Designing a minibinder for a Flavobacterium immunity 22 family protein

A phenylalanine on the last strand of the target, an immunity 22 family protein from Flavobacterium, offers a broad aromatic ring for a binder to gather around. The starting design, a minibinder of 87 residues, meets it with side chains from a strand and two helices. All structures and binding effects described here are computational estimates that only experiments could confirm.

Target sequence: MGKYDGPYFETDNNVVSIWLAKTEYKKIPEDYWVENYEGEDDEAWNQFSNDFGFGSYNTDLVESFYDNTNFSKISTNNLLKFLSFSKSFIDAAKEKAEKLLIKESSYAYLIYNFEYDPLTTGITENNLFTFLGAFKFDKNSDSVEYFFNV

Starting binder sequence: MVVNVYMKKKAEEEYLKAFKEHVKGEVEVDVEVYDLINNEVVAVNNDFKEDTPEANAQNIDILVKTVSEVFGVPESEVRAELLEALS

Structure prediction before any mutation:
């Protein structure tokens, strides 16, 4: 087994890459995120990274969110509110979601300090996820701390 | 009136304590907590039993004061967010 030889999207810039699920949360396979390590070094490799054309990435920089009260889609804005530093990127992410006509999603997957580029890979989406975008974030900002739903 | 307050798990205990203090028998409300996202986020369901205009104003005041206290956000901002959710 050889090491993964690019492309690499890790960056020292404070940029977060965001993917949104296209399906209901329960349709994402349970093993989608399981590392498929076969004698490689300690870098992560899973079905998600294979699908989007990149190798290992720092899973310590991953954050995800879904609302399991009804396991359905919720507004993209509400889906992203509790993510770390969301106050600094939520407006840009909302604007991008509106341009892509992604009004709601069931699951958000984020990789911090990672600037995914679909022009390099040729891959913007698969059957399960759409790449929303890469957004600048501010380490000194907070998440939204609460919200109301009636 | 039923209102869910979504918050990070770490805020749950402080929220429930502050909520009980502000309620103190002033309104009839049932509270349930639903764990989300591997116990990292909770939805606190507040099921206020009285549904008169006077009771609903009091229910809103209790929520506004509780959330403002717990999260350190001005009551006016919390009230605006709650009223938007109720609209």
């Amino acid at each position: 087994m050889g090491k993964y030889d690019g492309p690499y999207f890790e960056t020292d810039n404070n940029v977060v890459s965001i993917w949104l699920a296209k399906t209901e949360y329960k349709k994402i396979p349970e093993d989608y995120w399981v590392e498929n390590y076969e004698g490689e070094d300690d870098e992560a490799w899973n079905q998600f990274s294979n699908d989007f054309g990149f190798g290992s990435y720092n899973t310590d920089l991953v954050e995800s969110f879904y609302d399991n009260t009804n396991f359905s889609k919720i507004s993209t804005n509400n889906l992203l509110k509790f993510l770390s530093f969301s106050k600094s990127f939520i407006d840009a992410a909302k604007e991008k979601a509106e341009k892509l006509l992604i009004k709601e999603s069931s699951y958000a997957y984020l990789i911090y300090n990672f600037e995914y580029d679909p022009l390099t890979t040729g891959i913007t989406e698969n059957n399960l996820f759409t790449f929303l975008g890469a957004f600048k974030f501010d380490k000194n900002s907070d998440s939204v701390e609460y919200f109301f739903n009636v | 009136m039923v209102v869910n307050v979504y918050m990070k798990k770490k805020a749950e205990e402080e929220y429930l304590k502050a909520f009980k203090e502000h309620v103190k028998g002033e309104v009839e409300v049932d509270v349930e907590v639903y764990d989300l996202i591997n116990n990292e986020v909770v939805a606190v369901n507040n099921d206020f039993k009285e549904d008169t205009p006077e009771a609903n104003a009091q229910n809103i005041d209790i929520l506004v004061k509780t959330v403002s206290e717990v999260f350190g956000v001005p009551e006016s901002e919390v009230r605006a967010e709650l009223l938007e959710a109720l609209s």

That phenylalanine is target F148, and binder V5, V67, V78, E81, L82 and A85 surround it. The binder's first strand pairs with the backbone of target F147 and N149, while a binder loop reaches toward target F65, Y66 and T69. Each round edits the best design so far, called the parent, and is judged against it. Edits always refer to binder residues.

What does Y6→F + D35→M do to the starting design? Predicted affinity is far lower, and the pair is dropped. Binder Y6, on the first strand, lies against target F82, F147 and N149 and hydrogen-bonds to target D67, whereas binder D35, on the second strand, only grazes target N68. Phenylalanine lacks the hydroxyl for the D67 bond, a plausible cost, but the variant has no reliable modelled placement and the edits cannot be separated.

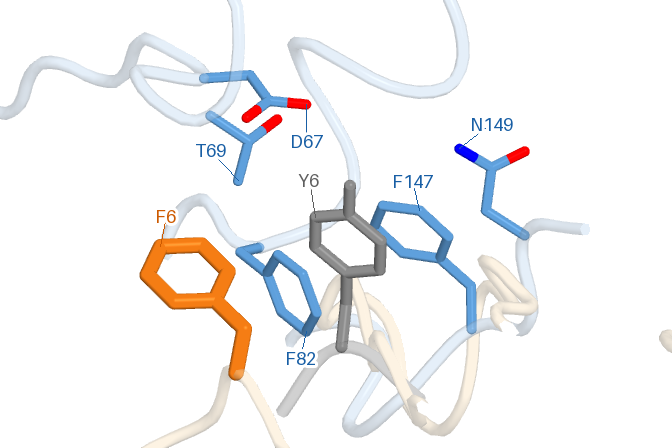
Y6→F overlaid on the parent's pose, with the old side chain gray, the new one orange, and target D67, F82, F147 and N149 blue. Each close-up shows one of several predicted models, with close polar atoms joined by dashes; the discussion ignores those that don't recur across predictions.

How does Y6→F + E81→Q compare? This pair is also predicted to be severely damaging and is discarded. Binder E81, on the third helix, hydrogen-bonds to target Y146 and touches target F148; glutamine keeps its shape but removes its charge. The new contacts are uncertain. The shared Y6→F edit casts suspicion on the missing hydroxyl, though neither round tests it alone.

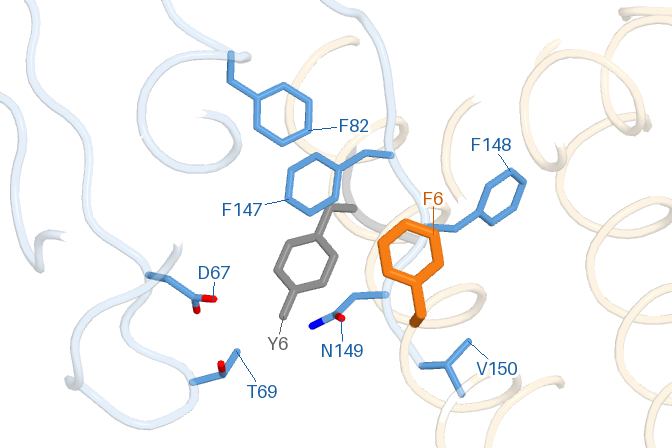
Y6→F overlaid on the parent's pose near target D67, F82, F147 and N149.

Does L86→M matter, near the end of the third helix? Predicted affinity is essentially unchanged, so leucine stays. Methionine rests on target V150 just as leucine does, suggesting that either nonpolar chain serves. Added contacts from binder V3 to target V150 and from binder Y6 to target D67 bring no clear benefit.

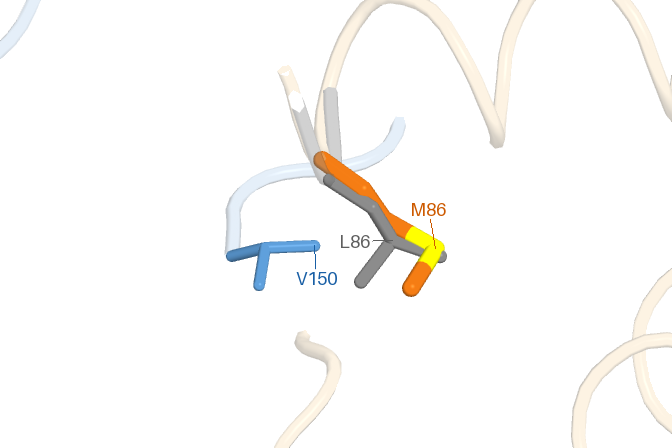
L86→M beside target V150.

What follows from reversing two charges with K8→D + E81→K? The variant is predicted to bind more weakly and is set aside. In the parent, first-strand K8 leans on target F82 and hydrogen-bonds to target S143, while binder E81 bonds to target Y146. Aspartate may be too short for the first role, and lysine cannot accept a hydrogen bond in the second, but no dependable structure confirms either idea.

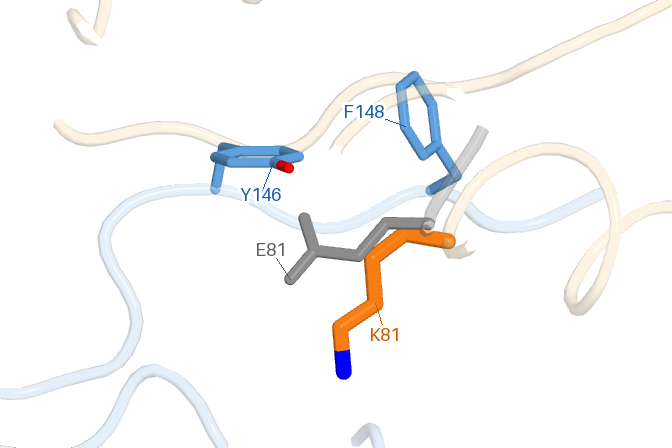
E81→K beside target Y146 and F148.

What happens when I37→Y puts a ring in the binder's loop? The edit is predicted to be tolerated, without a gain, and is not kept. Isoleucine contacts target F65 and Y66, whereas tyrosine contacts target S64 and Y66. The larger side chain appears simply to trade one neighbor for another.

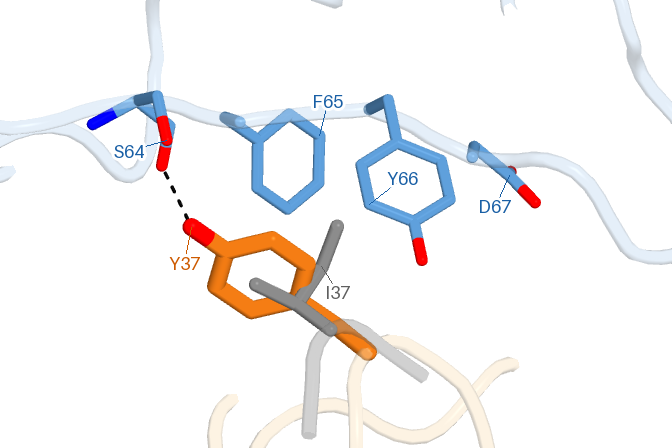
I37→Y with target S64, F65, Y66 and D67.

How does the first strand take V3→A + V5→D? Predicted affinity is much lower, and both valines stay. Binder V3 only brushes the target's last few residues, but binder V5 sits against target F148. Burying a carboxylate beside that ring would mean stripping away its water with little in return. This is a likely cause, although the edits come together and the bound arrangement is unresolved.

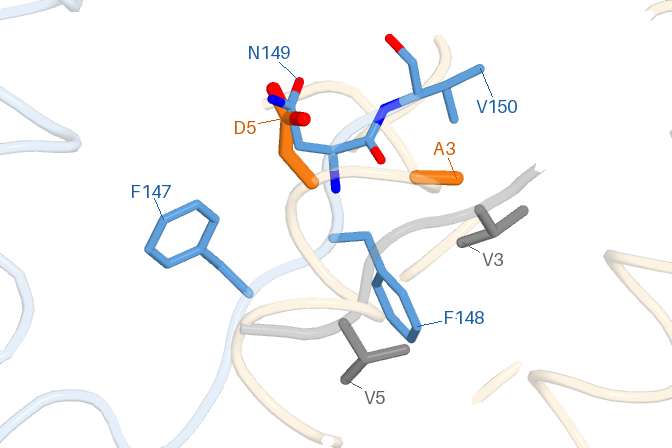
V3→A + V5→D overlaid on the parent's pose along target F147, F148, N149 and V150.

And K8→L + L36→Y? The combination is predicted to bind far more weakly and is rejected. Leucine at binder position 8 cannot make lysine's hydrogen bond to target S143, and tyrosine adds bulk in the loop where binder L36 meets target T69. Either could matter; the modelled complex is too uncertain to say.

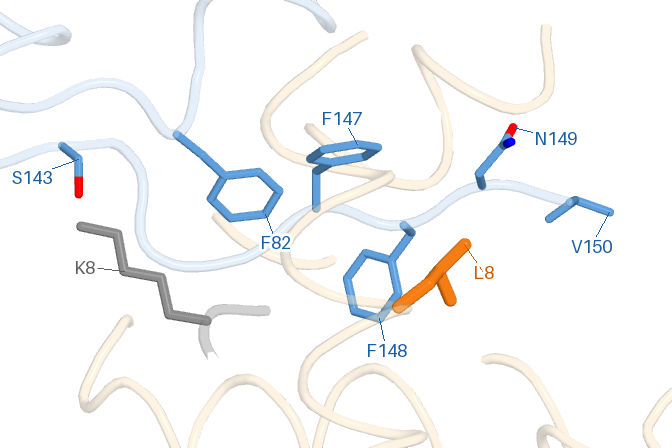
K8→L overlaid on the parent's pose near target F82, S143 and F147.

What is the effect of Y6→L + V73→A? It is predicted to be damaging, so the parent stands. Leucine gives up both the ring that meets target F82 and F147 and the hydroxyl that reaches target D67. Binder V73, in a loop, scarcely reaches target Y146. Losing the tyrosine seems the likelier cause, though there is no trustworthy placement to check.

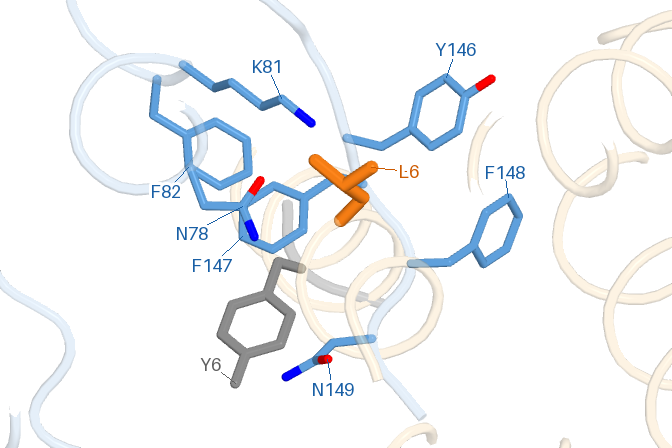
Y6→L overlaid on the parent's pose among target F82, F147 and N149.

What comes of N38→S + L82→I? Predicted affinity is higher, and this design becomes the parent. Binder N38 has no lasting contact, but serine in that loop position touches target F65 and hydrogen-bonds to the backbone of target Y66. Binder I82, on the third helix, keeps leucine's contact with target F148. Elsewhere, binder N4 gains a bond to the target N149 backbone, and binder Y6 settles against target D67. A short polar side chain may let the loop fit more closely, but isoleucine could also contribute.

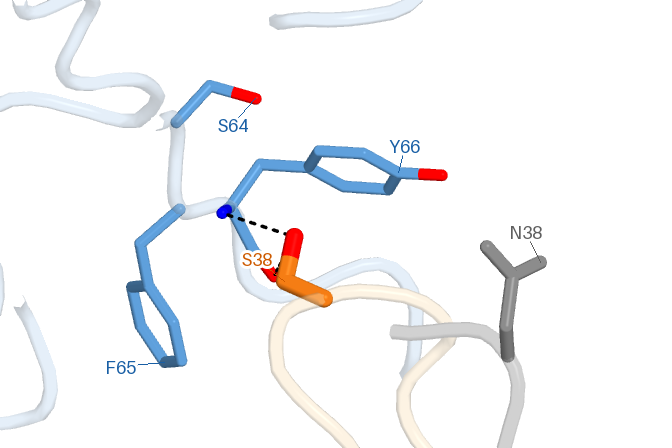
N38→S with target S64, F65 and Y66.

How does the same loop respond to L36→V + I37→E? The pair is predicted to be advantageous, and both edits are carried forward. In the parent, L36 touches target F65, D67 and T69; valine keeps just F65. Glutamate preserves isoleucine's packing against target Y66 and N68 and its backbone bond to N68, and adds a hydrogen bond to Y66. Binder N39 also gains a bond to target E63. These polar links may explain the gain, though neither edit is isolated.

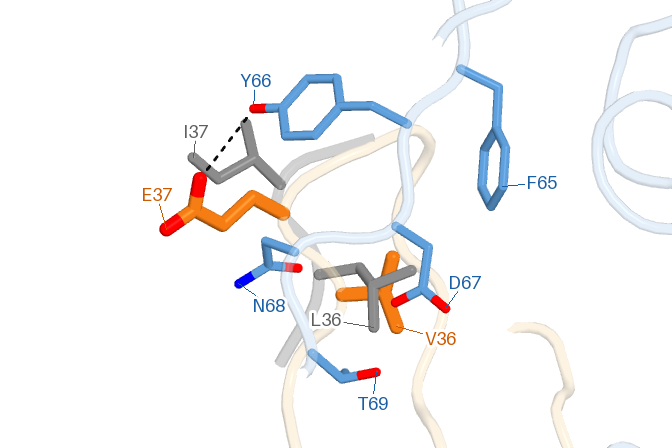
L36→V + I37→E against target F65, Y66, D67, N68 and T69.

Where does Y34→I + E37→H lead? Predicted affinity is lower, and neither edit is kept. On the second strand, binder Y34 rests on target F71, while isoleucine meets target T69 instead. Histidine lies against target F65 and Y66 and bonds to the Y66 backbone, and binder V36 loses its contact with F65 while gaining a backbone bond to target N68. The cost could come from the lost aromatic pairing, the lost negative charge, or both.

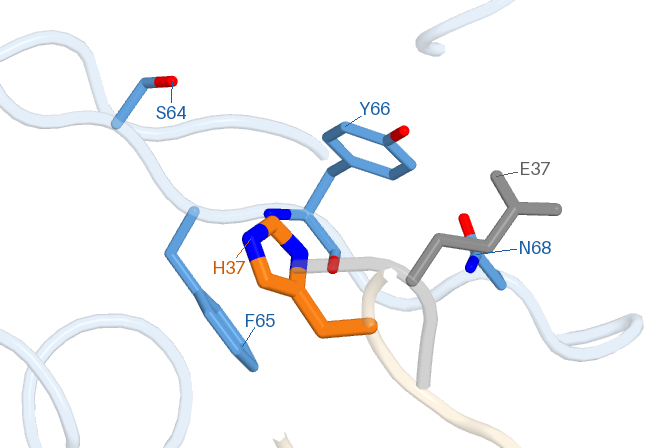
E37→H with target S64, F65, Y66 and N68.

What does E37→L do on its own? The design is predicted to bind more weakly, so glutamate remains. Leucine keeps the backbone bond to target N68 but turns toward target F65 and I74, giving up the bond to target Y66. Binder N39 also loses touch with target E63 and F65. The new nonpolar contacts apparently do not replace what glutamate provides.

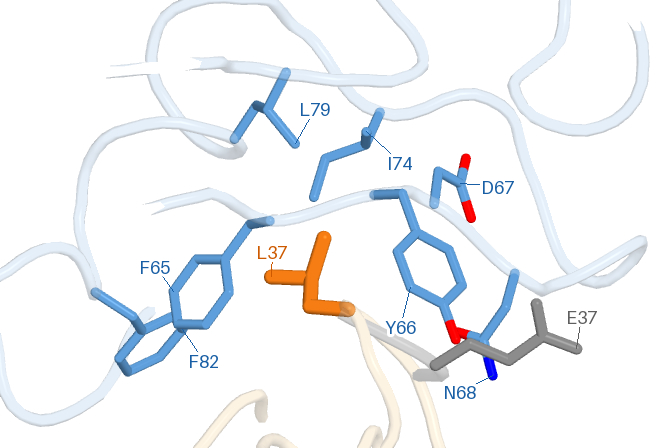
E37→L among target F65, Y66, N68 and I74.

Does shortening the acid with E37→D make a difference? The edit is predicted to be tolerated, with no advantage, and the parent keeps E37. Aspartate still touches target Y66 and keeps the backbone bond to target N68, but the hydrogen bond to Y66 disappears, as do binder S38's contacts with target F65 and Y66. Set beside leucine and histidine, this suggests that acidic character matters more here than any particular bond.

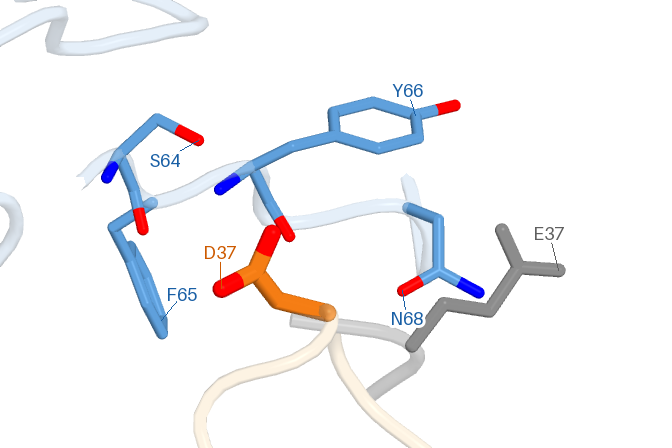
E37→D with target S64, F65, Y66 and N68.

What about F71→L on the binder's second helix? This variant is predicted to bind more tightly and becomes the parent. Phenylalanine contacts target E145 and Y146, while leucine contacts only Y146. Binder E81 exchanges its hydrogen bond to target Y146 for a salt bridge with target K81, binder V3 reaches target F148, and binder N39 loses its bond to target E63. The single edit earns the credit, perhaps because a smaller side chain lets its neighbors settle differently.

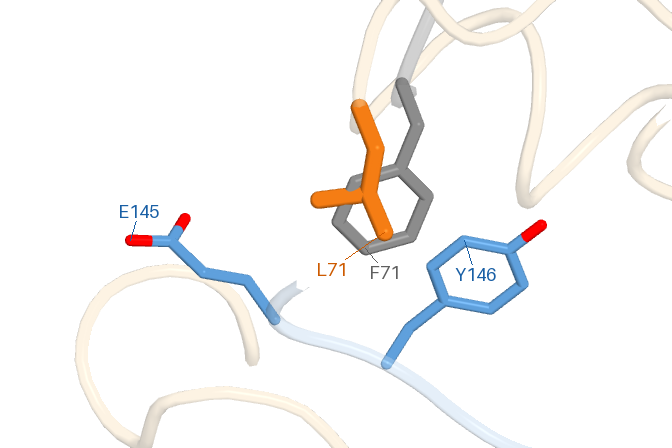
F71→L beside target E145 and Y146.

How does the third helix handle E81→K + I82→K? Predicted affinity is far lower, with no reliable bound structure, and the edits are dropped. Lysine at binder position 81 would face target K81 with a like charge in place of the salt bridge. At position 82, it would put a charge where isoleucine covers target F148. Both are plausible penalties.

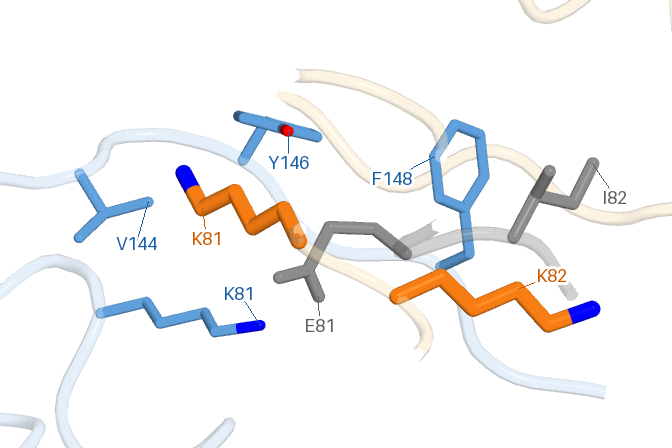
E81→K + I82→K overlaid on the parent's pose near target K81, Y146 and F148.

What results from L63→E + E77→D? The pair is predicted to be strongly damaging and is not adopted. Binder L63, on the second helix, has no steady target contact, and glutamate there only skims target F148. Either acid at binder position 77, on the third helix, barely reaches target Y146. Farther off, binder Y6 and V36 lose packing against target D67, and binder E37 loses a bond to target N68, although other contacts form. The local contacts explain little; L63 may support the binder's own fold.

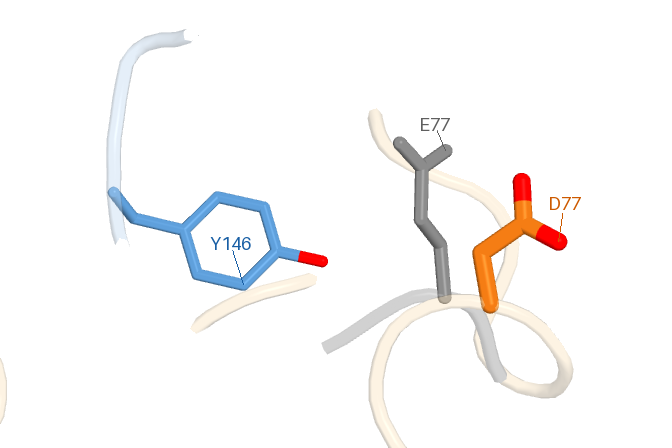
E77→D near target Y146.

What does the extra bulk of A85→V do? Predicted affinity is lower, so alanine stays. On the third helix, alanine touches target F148; valine touches both F148 and target V150, but binder L86 loses its own contact with V150. The branched side chain may crowd its neighbor, and valine is generally less suited to a helix.

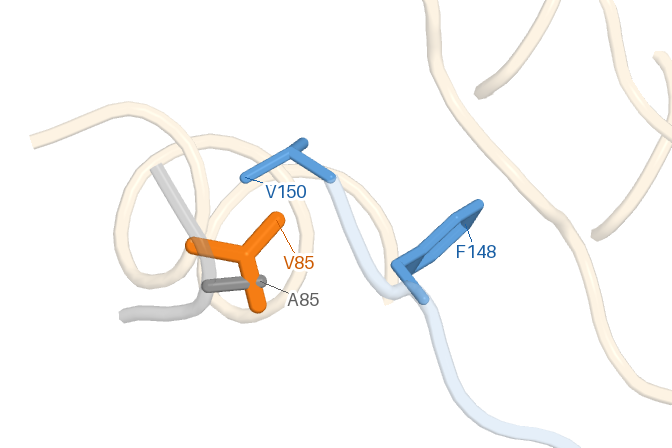
A85→V beside target F148 and V150.

How does L63→G + E77→D fare? It is predicted to bind much more weakly and is discarded, with no credible placement on the target. Glycine removes the leucine side chain and tends to loosen helices, which again fits a structural role for binder L63. Both rounds at this position include E77→D, however, so a cost from shortening that acid near target Y146 cannot be excluded.

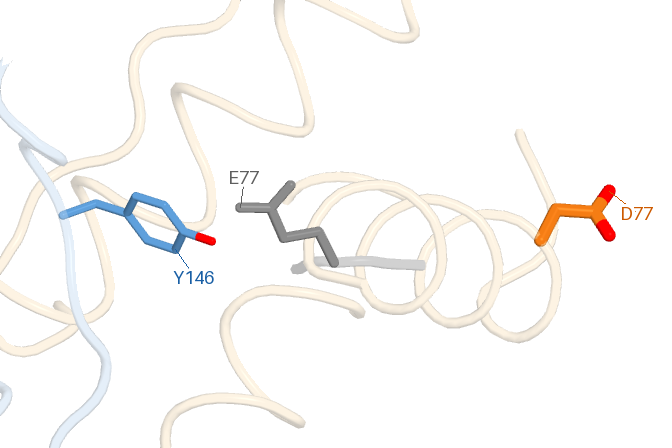
E77→D overlaid on the parent's pose near target Y146.

What happens with N4→D + E81→K? These edits are predicted to be highly damaging, and the parent is retained. Binder N4, on the first strand, lies against target F71 and hydrogen-bonds to the backbone of target N149. Aspartate lacks asparagine's side-chain donor, while the new lysine would forfeit the salt bridge to target K81. Without a dependable structure, the blame cannot be divided.

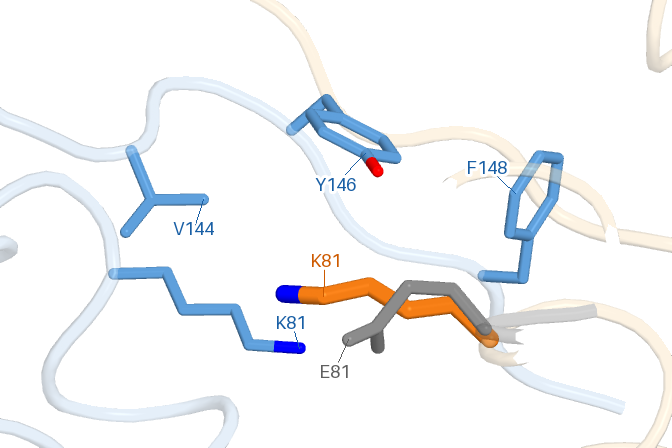
E81→K overlaid on the parent's pose near target K81, Y146 and F148.

The best design overall carries L36→V + I37→E + N38→S + F71→L + L82→I, and its predicted affinity is far higher than that of the start. Its interface is modelled with confidence, and includes a hydrogen bond from binder E37 to target N68 and a salt bridge from binder E84 to target K94.

Final binder sequence: MVVNVYMKKKAEEEYLKAFKEHVKGEVEVDVEVYDVESNEVVAVNNDFKEDTPEANAQNIDILVKTVSEVLGVPESEVRAEILEALS

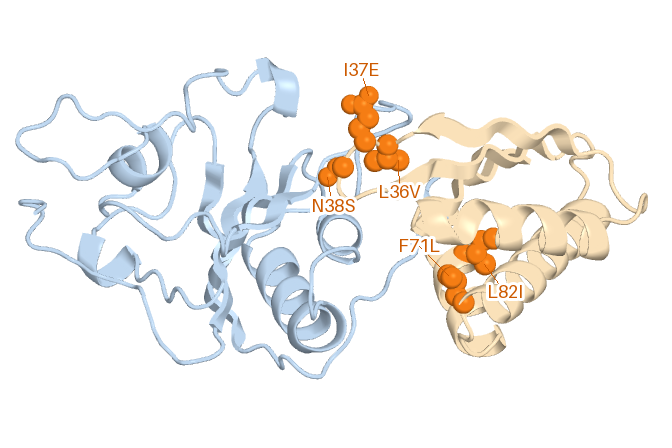
The final complex, with the target pale blue, the binder pale orange, and side chains that differ from the start as orange spheres.

For this target, the predictions favor a binder that pairs a strand with target F147 and N149 and encloses target F148 in nonpolar side chains, here V3, V5, V67, V78, I82 and a small A85. On that binder strand, they favor keeping N4, K8 and especially Y6, whose ring and hydroxyl link target F82 and D67, although this evidence comes from paired edits. Leucine is preferred to phenylalanine at binder position 71, beside target Y146, and either leucine or methionine at position 86 covers target V150.

Around that center, the predictions favor a binder loop with valine at 36, an acid at 37 and serine at 38 against target F65 through N68, and a glutamate at binder position 81 facing target K81. They argue against charges at binder positions 5 and 82, lysine at 81, and valine at 85. They also suggest caution in replacing a nonpolar helix residue such as binder L63, which may hold the binding surface in shape without steadily touching the target.